Biochemist: The target is a HypC/HybG/HupF family hydrogenase formation chaperone from Thermoprotei: MCWGTPAVVLEVSGSTARVDYGDGVVREVFVGIAGDRVSRGDIVVVHAGVIISKISPEGLREEIEFLRGILQEAGEAEDALTALRENVLALAEKLKREG

The starting binder is a nanobody, numbered sequentially along its chain: QLQLVESGGGLVQAGGSMRLSCAASGFIDDYYMGWHRQAPGKQRELVAYIMGGYTTYDDSVKGRFTISRDNTKNTVYLQMNSLKVEDTAVYYCAARDYSSPSGEEYWGQGTQVTVSS

The two are predicted to dock like this:
């Protein structure tokens, strides 16, 4: 079970980064992995205010598909988790495309 | 530069309904779009917000207001039902583009909503 929340990196400044969880609220978090491995447009997993890993767009897409399966079995009571992750994926792709 | 123009405001009796529109001069697909309001003597506050399939609302309007968007028309809507005198304010449309280096925000001119008892 993953304890972190996916987010897109907007800006890196030394040991901190500004991220968006797909809800448009910018949050400052600490970089808990090697600093040169995090850059604008990366998708990261944040736990307790710390970036603990990086995930690929493909990995996030697989997580979204998994979440949809669970929600469908539960009667689709909640779309927010998948909507936020889809926003993270879309924003990450936009930022990498734009440089 | 994205330009935003609000319309649909006016005078309405308490309990009534009103729909605001925000027309954008370009694509809004990748923007965080929102409605804010400012009552006399108060700070501007977020009312509702949409990005992709994600929406959020201020607690004071949940269940009464609905934000939606039509990307083919580059337009965002705010459907306001069960209006209260407390909803009286100038309503502003806003867009935020996090892909720009400055994190630029774009604002419309505002439209007045007045709810009479």
């Amino acid at each position: 079970m993953c304890w972190g929340t996916p987010a897109v990196v907007l800006e890196v400044s030394g040991s901190t980064a500004r991220v968006d969880y797909g809800d448009g609220v910018v949050r400052e978090v600490f970089v808990g992995i090697a600093g040169d491995r995090v850059s604008r447009g990366d998708i990261v997993v944040v736990h307790a205010g710390v970036i603990i890993s990086k995930i690929s767009p493909e990995g996030l897409r697989e997580e979204i598909e998994f979440l949809r399966g669970i929600l469908q079995e539960a009667g689709e009571a909640e779309d927010a988790l998948t909507a936020l992750r889809e926003n993270v994926l879309a924003l990450a792709e936009k930022l990498k495309r734009e440089g | 530069q994205l330009q935003l123009v609000e319309s649909g405001g006016g005078l309405v009796q308490a309990g009534g309904s009103m729909r605001l529109s925000c027309a954008a001069s370009g694509f809004i697909d990748d923007y965080y779009m929102g409605w804010h309001r400012q009552a006399p003597g108060k700070q501007r506050e977020l009312v509702a917000y949409i990005m992709g399939g994600y929406t959020t609302y201020d607690d004071s309007v949940k269940g009464r207001f609905t934000i939606s968007r039509d990307n083919t028309k580059n337009t965002v809507y705010l459907q306001m039902n069960s209006l209260k005198v407390e909803d009286t304010a100038v309503y502003y449309c806003a867009a935020r583009d996090y892909s720009s280096p400055s994190g630029e925000e774009y604002w419309g001119q505002g439209t007045q909503v007045t709810v009479s008892s």

Structural biologist: All the structures and outcomes here are computed predictions, and none is a measurement.

Biochemist: What happens when binder Gly53, in CDR2, changes to Arg?

Structural biologist: That is expected to help, and the variant becomes the current lead. The starting nanobody cannot be placed reliably on the target, whereas Arg53 forms a salt bridge with target Glu86, hydrogen-bonds to Thr82 and rests against Ala83. Those gains apparently outweigh the nearby positive charge of target Arg68.

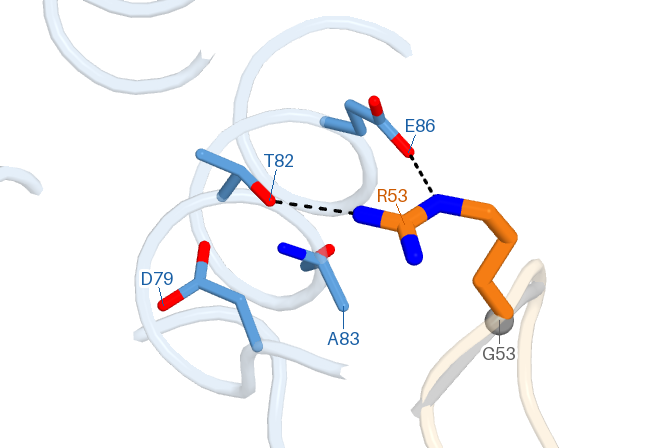
Gly53 to Arg, with the old side chain gray, the new one orange, and target Asp79, Thr82, Ala83 and Glu86 blue. Here and below, any dashes link polar atoms that lie close in one sampled model; the text goes by what most predictions agree on, which may be fewer bonds.

Biochemist: And Ser99 to Arg, in CDR3?

Structural biologist: It is expected to hurt badly, so Ser stays. Ser99 touches target Lys94 and hydrogen-bonds through its backbone to target Arg40. With Arg, no dependable binding arrangement emerges, perhaps because those two positive neighbors repel it.

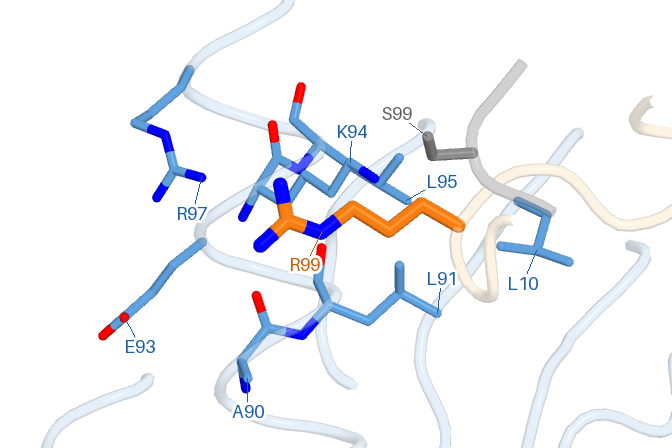
Ser99 to Arg, laid onto the earlier pose, near target Leu91, Lys94 and Leu95.

Biochemist: How does Tyr49 to Lys fare, in CDR2?

Structural biologist: This substitution is expected to help and is carried forward. Tyr49 has no consistent partner in this design, while Lys49 hydrogen-bonds to the backbone of target Asp23. That probably gives the binder another hold on this target loop.

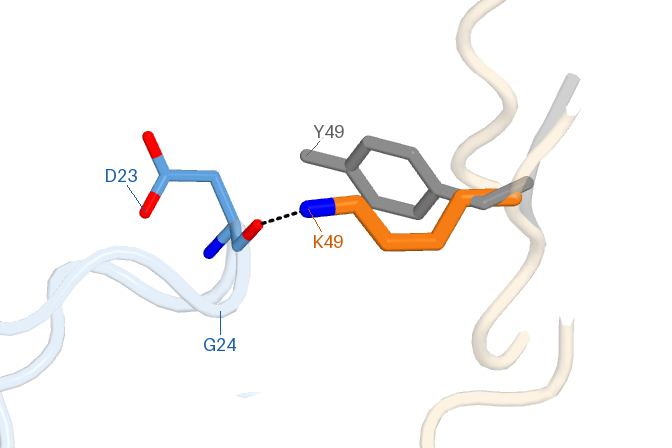
Tyr49 to Lys, beside target Asp23 and Gly24.

Biochemist: What about Met51 to Leu with Arg53 to Gly, both in CDR2?

Structural biologist: Together they are expected to hurt, and neither is kept. Like Met, Leu51 lies against target Asn87 and makes a backbone hydrogen bond to it. Gly53 only grazes target Ala83 and Asn87, giving up the links to Thr82 and Glu86. That loss is the likelier cause, though the substitutions are not separated. New contacts, including a salt bridge from binder Arg96 to target Asp20, do not make up for it.

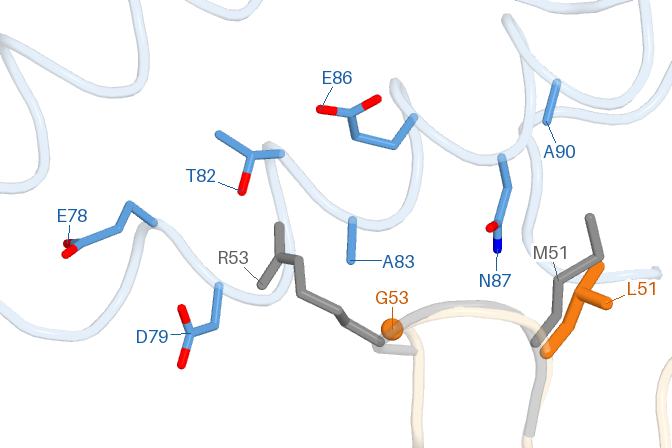
Met51 to Leu and Arg53 to Gly, with target Thr82, Ala83, Glu86 and Asn87.

Biochemist: In CDR3, what comes of Asp97 to Asn plus Ser99 to Gly?

Structural biologist: Little difference is expected, so the current lead stands. Asn97 loses the salt bridge to target Lys94, while Gly99 keeps the backbone bond to target Arg40, which needs no side chain. A new backbone hydrogen bond from binder Pro101 to target Arg18 may offset the loss.

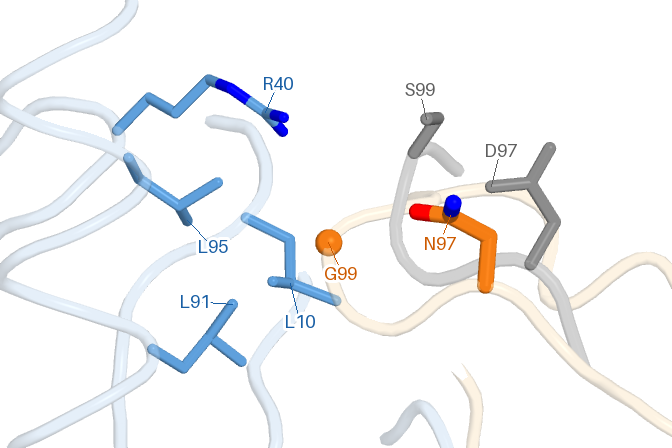
Asp97 to Asn and Ser99 to Gly, with the old binder laid onto the new pose, near target Arg40, Leu91 and Leu95.

Biochemist: Suppose Met51 goes to Ser and Arg53 to His.

Structural biologist: The pair is expected to hurt and is dropped. Ser51 swaps Met's packing against target Asn87 for an extra hydrogen bond. His53 reaches target Ala83 and Asn87, but not Thr82 or Glu86. Binder Tyr32 also loses contacts with target Gly22 and Gly24, although binder Arg96 and Pro101 gain some. Shorter and mostly neutral, His is plausibly a poor stand-in for Arg, but Ser may contribute too.

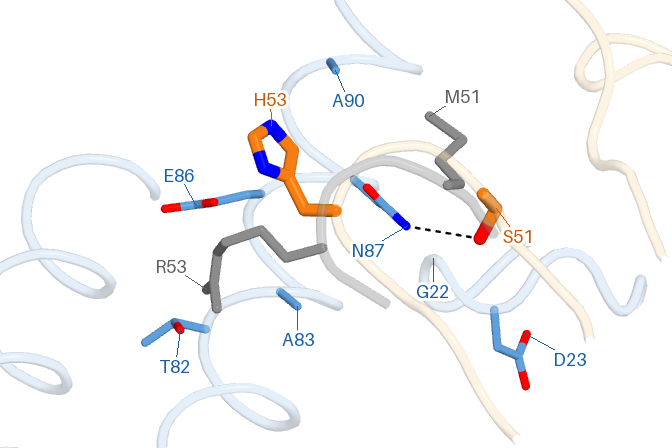
Met51 to Ser and Arg53 to His, with target Thr82, Ala83, Glu86 and Asn87.

Biochemist: What does Tyr54 to Arg do, one position along CDR2?

Structural biologist: It is expected to hurt greatly, so Tyr remains. The ring lies against target Asp23 and Leu84, and with Arg the binder's placement becomes uncertain. Despite the nearby acid, this spot seems to suit an aromatic surface better than a positive charge.

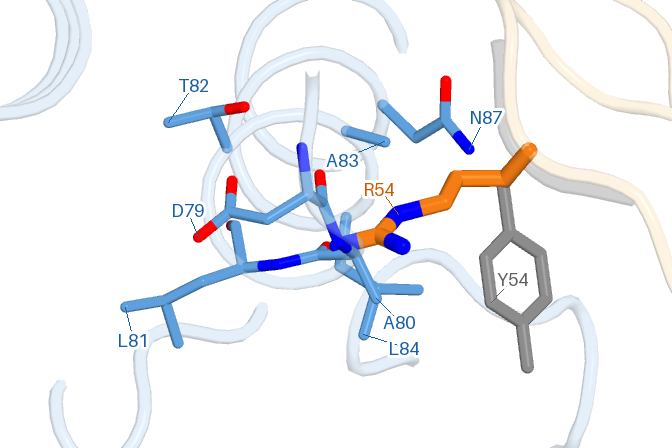
Tyr54 to Arg, laid onto the earlier pose, near target Ala80, Ala83 and Leu84.

Biochemist: And Arg53 to His combined with Arg96 to Met, in CDR3?

Structural biologist: That combination is expected to hurt severely and is set aside. In the current lead, Arg53 pairs with target Glu86, while Arg96 merely brushes target Gly24 and Val26. The variant gives no trustworthy complex. Losing the salt bridge could explain this, but the share due to Met96 is unknown.

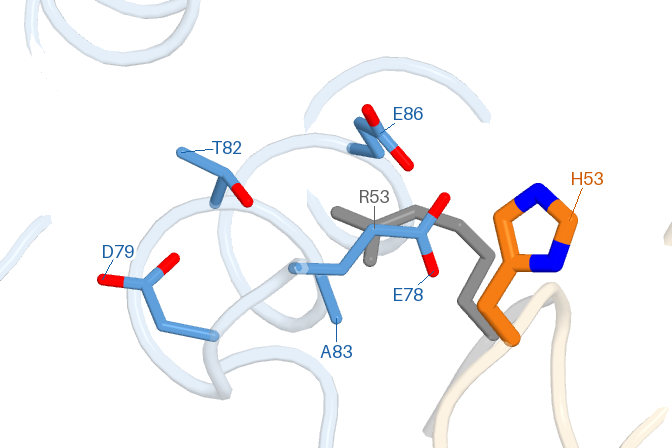
Arg53 to His, laid onto the earlier pose, near target Thr82, Ala83 and Glu86.

Biochemist: What about Met51 to Asp on its own?

Structural biologist: Asp is expected to hurt a great deal, so Met stays. Met51 fits against target Asn87 and bonds to it through the backbone, whereas the variant has no well-defined position on the target. A likely reason is the cost of stripping water from a short, charged side chain.

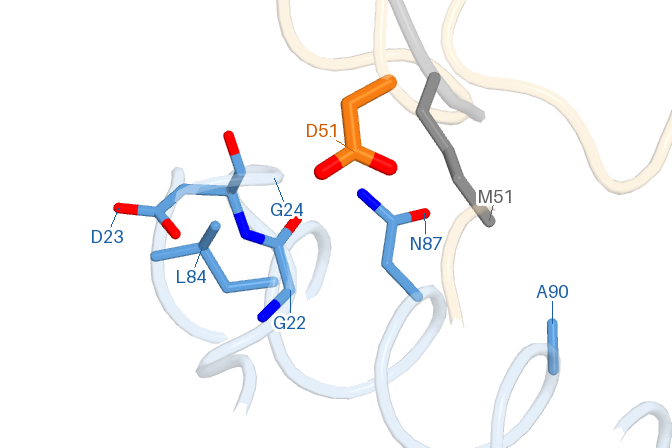
Met51 to Asp, laid onto the earlier pose, near target Asp23, Leu84 and Asn87.

Biochemist: How does the round with Tyr98 to Gln and Ser99 to Ile turn out?

Structural biologist: These CDR3 substitutions are expected to help, and both enter the current lead. Tyr98 leans on target Leu91 and Lys94. Gln98 instead sits against target Leu10, Asp20 and Gly24, hydrogen-bonding to Asp20 and the Gly24 backbone. Ile99 keeps the backbone bond to target Arg40 and covers Leu91, Lys94 and Leu95. The pair seems to divide the work, with Ile taking over the helix face as Gln engages the adjacent surface.

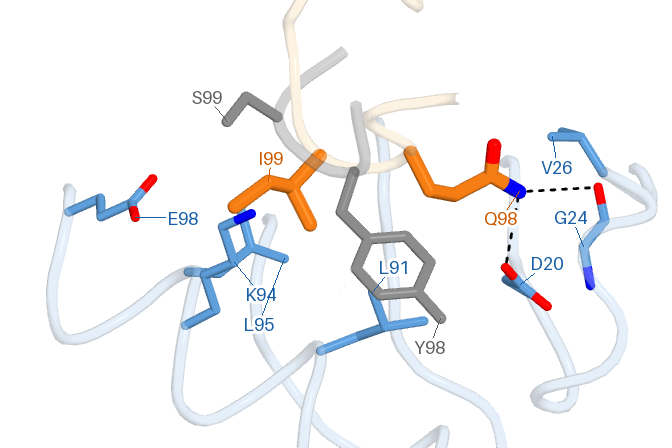
Tyr98 to Gln and Ser99 to Ile, with target Asp20, Gly24, Leu91, Lys94 and Leu95.

Biochemist: What follows from Gln98 to Tyr with Pro101 to Gly, in the same loop?

Structural biologist: They are expected to hurt, and neither is adopted. Tyr98 keeps the bond to target Gly24 and touches Val26, but loses Leu10 and Asp20. Binder Tyr32 also gives up contacts with target Asp20 and Gly22. Residue 101 hardly reaches target Arg40 either way, so Tyr's fit is the more visible suspect, though Gly could also loosen the loop.

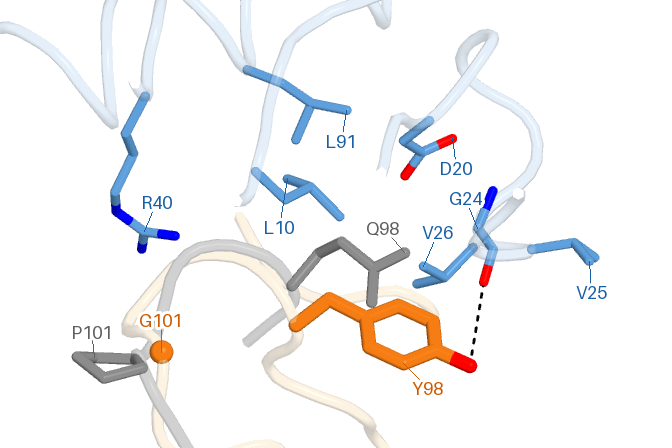
Gln98 to Tyr and Pro101 to Gly, with target Leu10, Asp20, Gly24, Val26 and Arg40.

Biochemist: Over in CDR1, what about Tyr31 to Trp?

Structural biologist: The expected effect is about neutral, and Tyr is retained. Either ring only skims target Lys94, so the larger one seems to add little. Binder Asp30 stops packing against that lysine, and binder Ile99 against target Leu91, without evident cost.

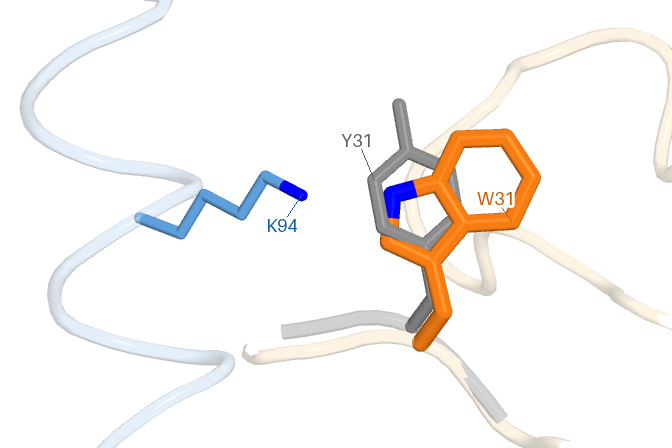
Tyr31 to Trp, beside target Lys94.

Biochemist: And Met51 to Ala together with Arg53 to Ser?

Structural biologist: This is expected to hurt sharply, leaving the current lead unchanged. Met51 now touches target Asn87 and Leu91, and Arg53 engages target Thr82, Ala83 and Glu86. With both shortened, the prediction settles on no clear complex. Lost packing, lost charge pairing or both could be responsible.

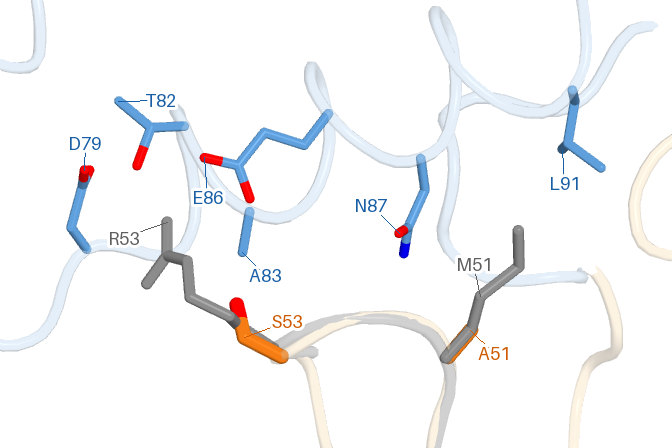
Met51 to Ala and Arg53 to Ser, laid onto the earlier pose, near target Glu86, Asn87 and Leu91.

Biochemist: What happens with Lys49 to Tyr and Gln98 to Ile?

Structural biologist: The two are expected to help, and both are carried forward. Tyr49 now makes the same bond as Lys to the backbone of target Asp23 and also rests against that residue, unlike Tyr in the earlier background. Ile98 gives up Gln's hydrogen bonds but keeps target Leu10, Asp20 and Gly24 and adds Val26 and Leu91. Binder Tyr32 and Ile99 lose packing against target Asp20 and Leu91, respectively. Broader nonpolar contact may explain the gain, though neither substitution can take sole credit.

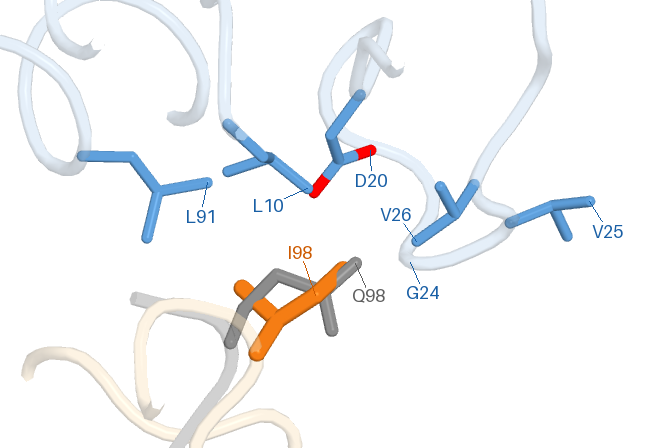
Gln98 to Ile, among target Leu10, Asp20, Gly24, Val26 and Leu91.

Biochemist: How does Arg53 to Tyr compare?

Structural biologist: Tyr is expected to hurt substantially, so Arg stays. The ring scarcely meets target Ala83, and the bonds to Thr82 and Glu86 disappear. Binder Ile98 also loses target Leu10 and Asp20. As a lone substitution, this supports the inference that position 53 needs a long, positive side chain.

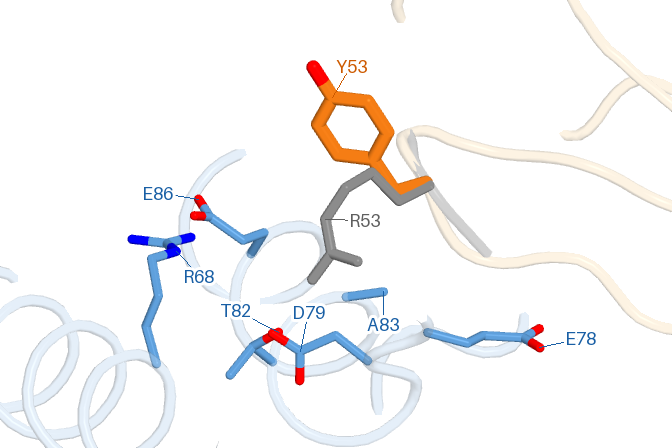
Arg53 to Tyr, with target Arg68, Thr82, Ala83 and Glu86.

Biochemist: And Ile98 to Tyr?

Structural biologist: It too is expected to hurt heavily, and Ile is kept. Tyr98 still touches target Leu10, Asp20 and Leu91 and even hydrogen-bonds to Asp20, but it loses Gly24 and Val26. A compact, branched side chain probably fits this surface better than a long, flat ring.

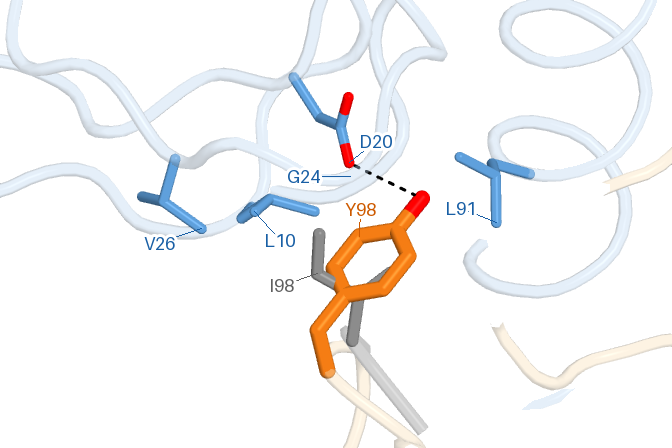
Ile98 to Tyr, among target Leu10, Asp20, Gly24, Val26 and Leu91.

Biochemist: What does Arg96 to Lys do?

Structural biologist: No real change is expected, so Arg remains. Both hydrogen-bond to the backbone of target Gly24, suggesting that either long, positive donor can serve.

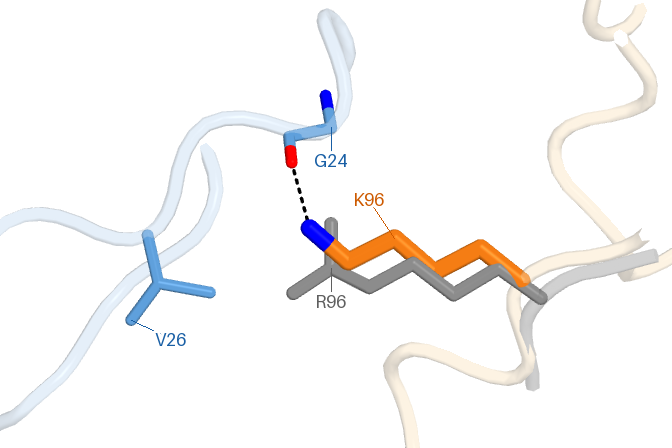
Arg96 to Lys, beside target Gly24 and Val26.

Biochemist: What about Tyr49 to Asn?

Structural biologist: That one is expected to hurt and is not taken up. Asn49 keeps neither the hydrogen bond nor the packing with target Asp23, presumably because it is too short. Binder Ile98 also loses target Leu10 and Leu91, while binder Tyr54 picks up target Ala80.

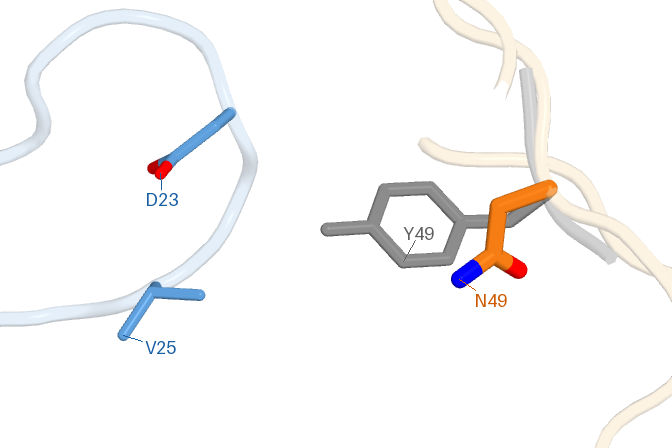
Tyr49 to Asn, near target Asp23 and Val25.

Biochemist: And Tyr32 to Asn, in CDR1, with Tyr54 to Arg?

Structural biologist: The pair is expected to hurt badly, and the current lead stands. Tyr32 hydrogen-bonds to target Asp20 and lies along Gly22, Asp23 and Gly24, bonding to their backbone. Tyr54 touches target Asp23 and Leu84. Without the two rings, the binder cannot be positioned with confidence. Since Arg54 alone has that effect in an earlier round, the cost of Asn32 remains unclear.

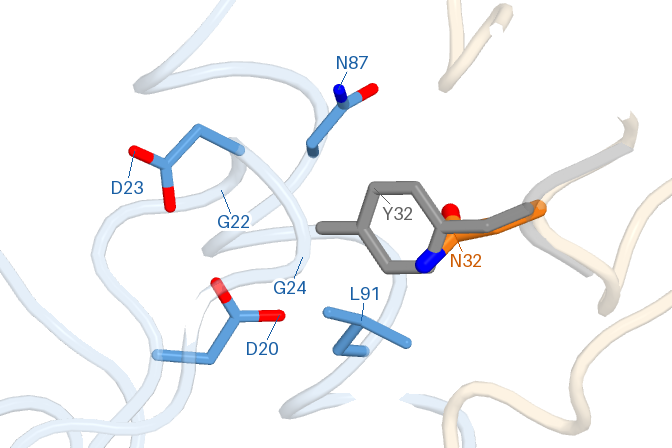
Tyr32 to Asn, laid onto the earlier pose, near target Asp20, Gly22, Asp23 and Gly24.

Biochemist: Which design ranks best overall?

Structural biologist: The one that differs from the start by Gly53 to Arg, Tyr98 to Ile and Ser99 to Ile. It is predicted to be far better than the start, with a confidently modelled interface: QLQLVESGGGLVQAGGSMRLSCAASGFIDDYYMGWHRQAPGKQRELVAYIMGRYTTYDDSVKGRFTISRDNTKNTVYLQMNSLKVEDTAVYYCAARDIISPSGEEYWGQGTQVTVSS

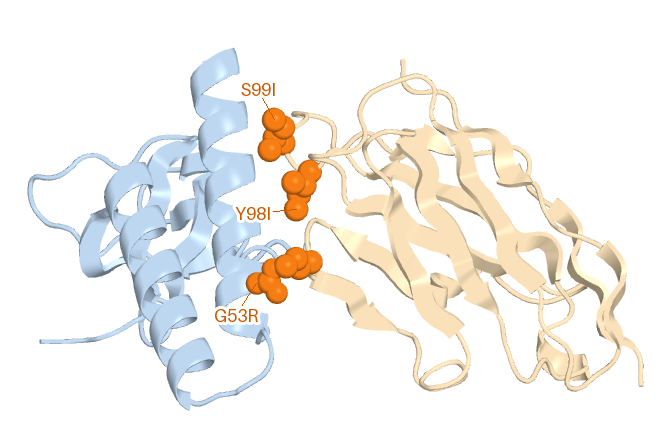
The whole final complex, with the target pale blue, the binder pale orange and the side chains that differ from the start as orange spheres.

Biochemist: So what does this target want from a binder?

Structural biologist: The predictions favor a binder that holds both the target's helical face and its loop from Gly22 to Val26. On the helix, they favor Arg at binder position 53 to reach target Thr82 and Glu86, and Met at 51 against target Asn87 and Leu91. In CDR3 they favor branched, nonpolar side chains: Ile98 between target Leu10, Val26 and Leu91, and Ile99 against target Lys94 and Leu95, though Ile99's benefit is never isolated.

Around the target loop, the preferred design uses binder Tyr32 and Tyr54, a side chain at 49 long enough to hydrogen-bond to target Asp23, and Arg or Lys at 96. Binder Asp30 and Asp97 pair with target Arg97 and Lys94, respectively, although the latter bridge appears dispensable.

The predictions disfavor Asp at binder position 51, Arg at 54 or 99, Asn at 49, Tyr at 98, and every tried replacement of Arg53. They also caution against judging by hydrogen bonds alone, since at 98 a close fit seems to matter more.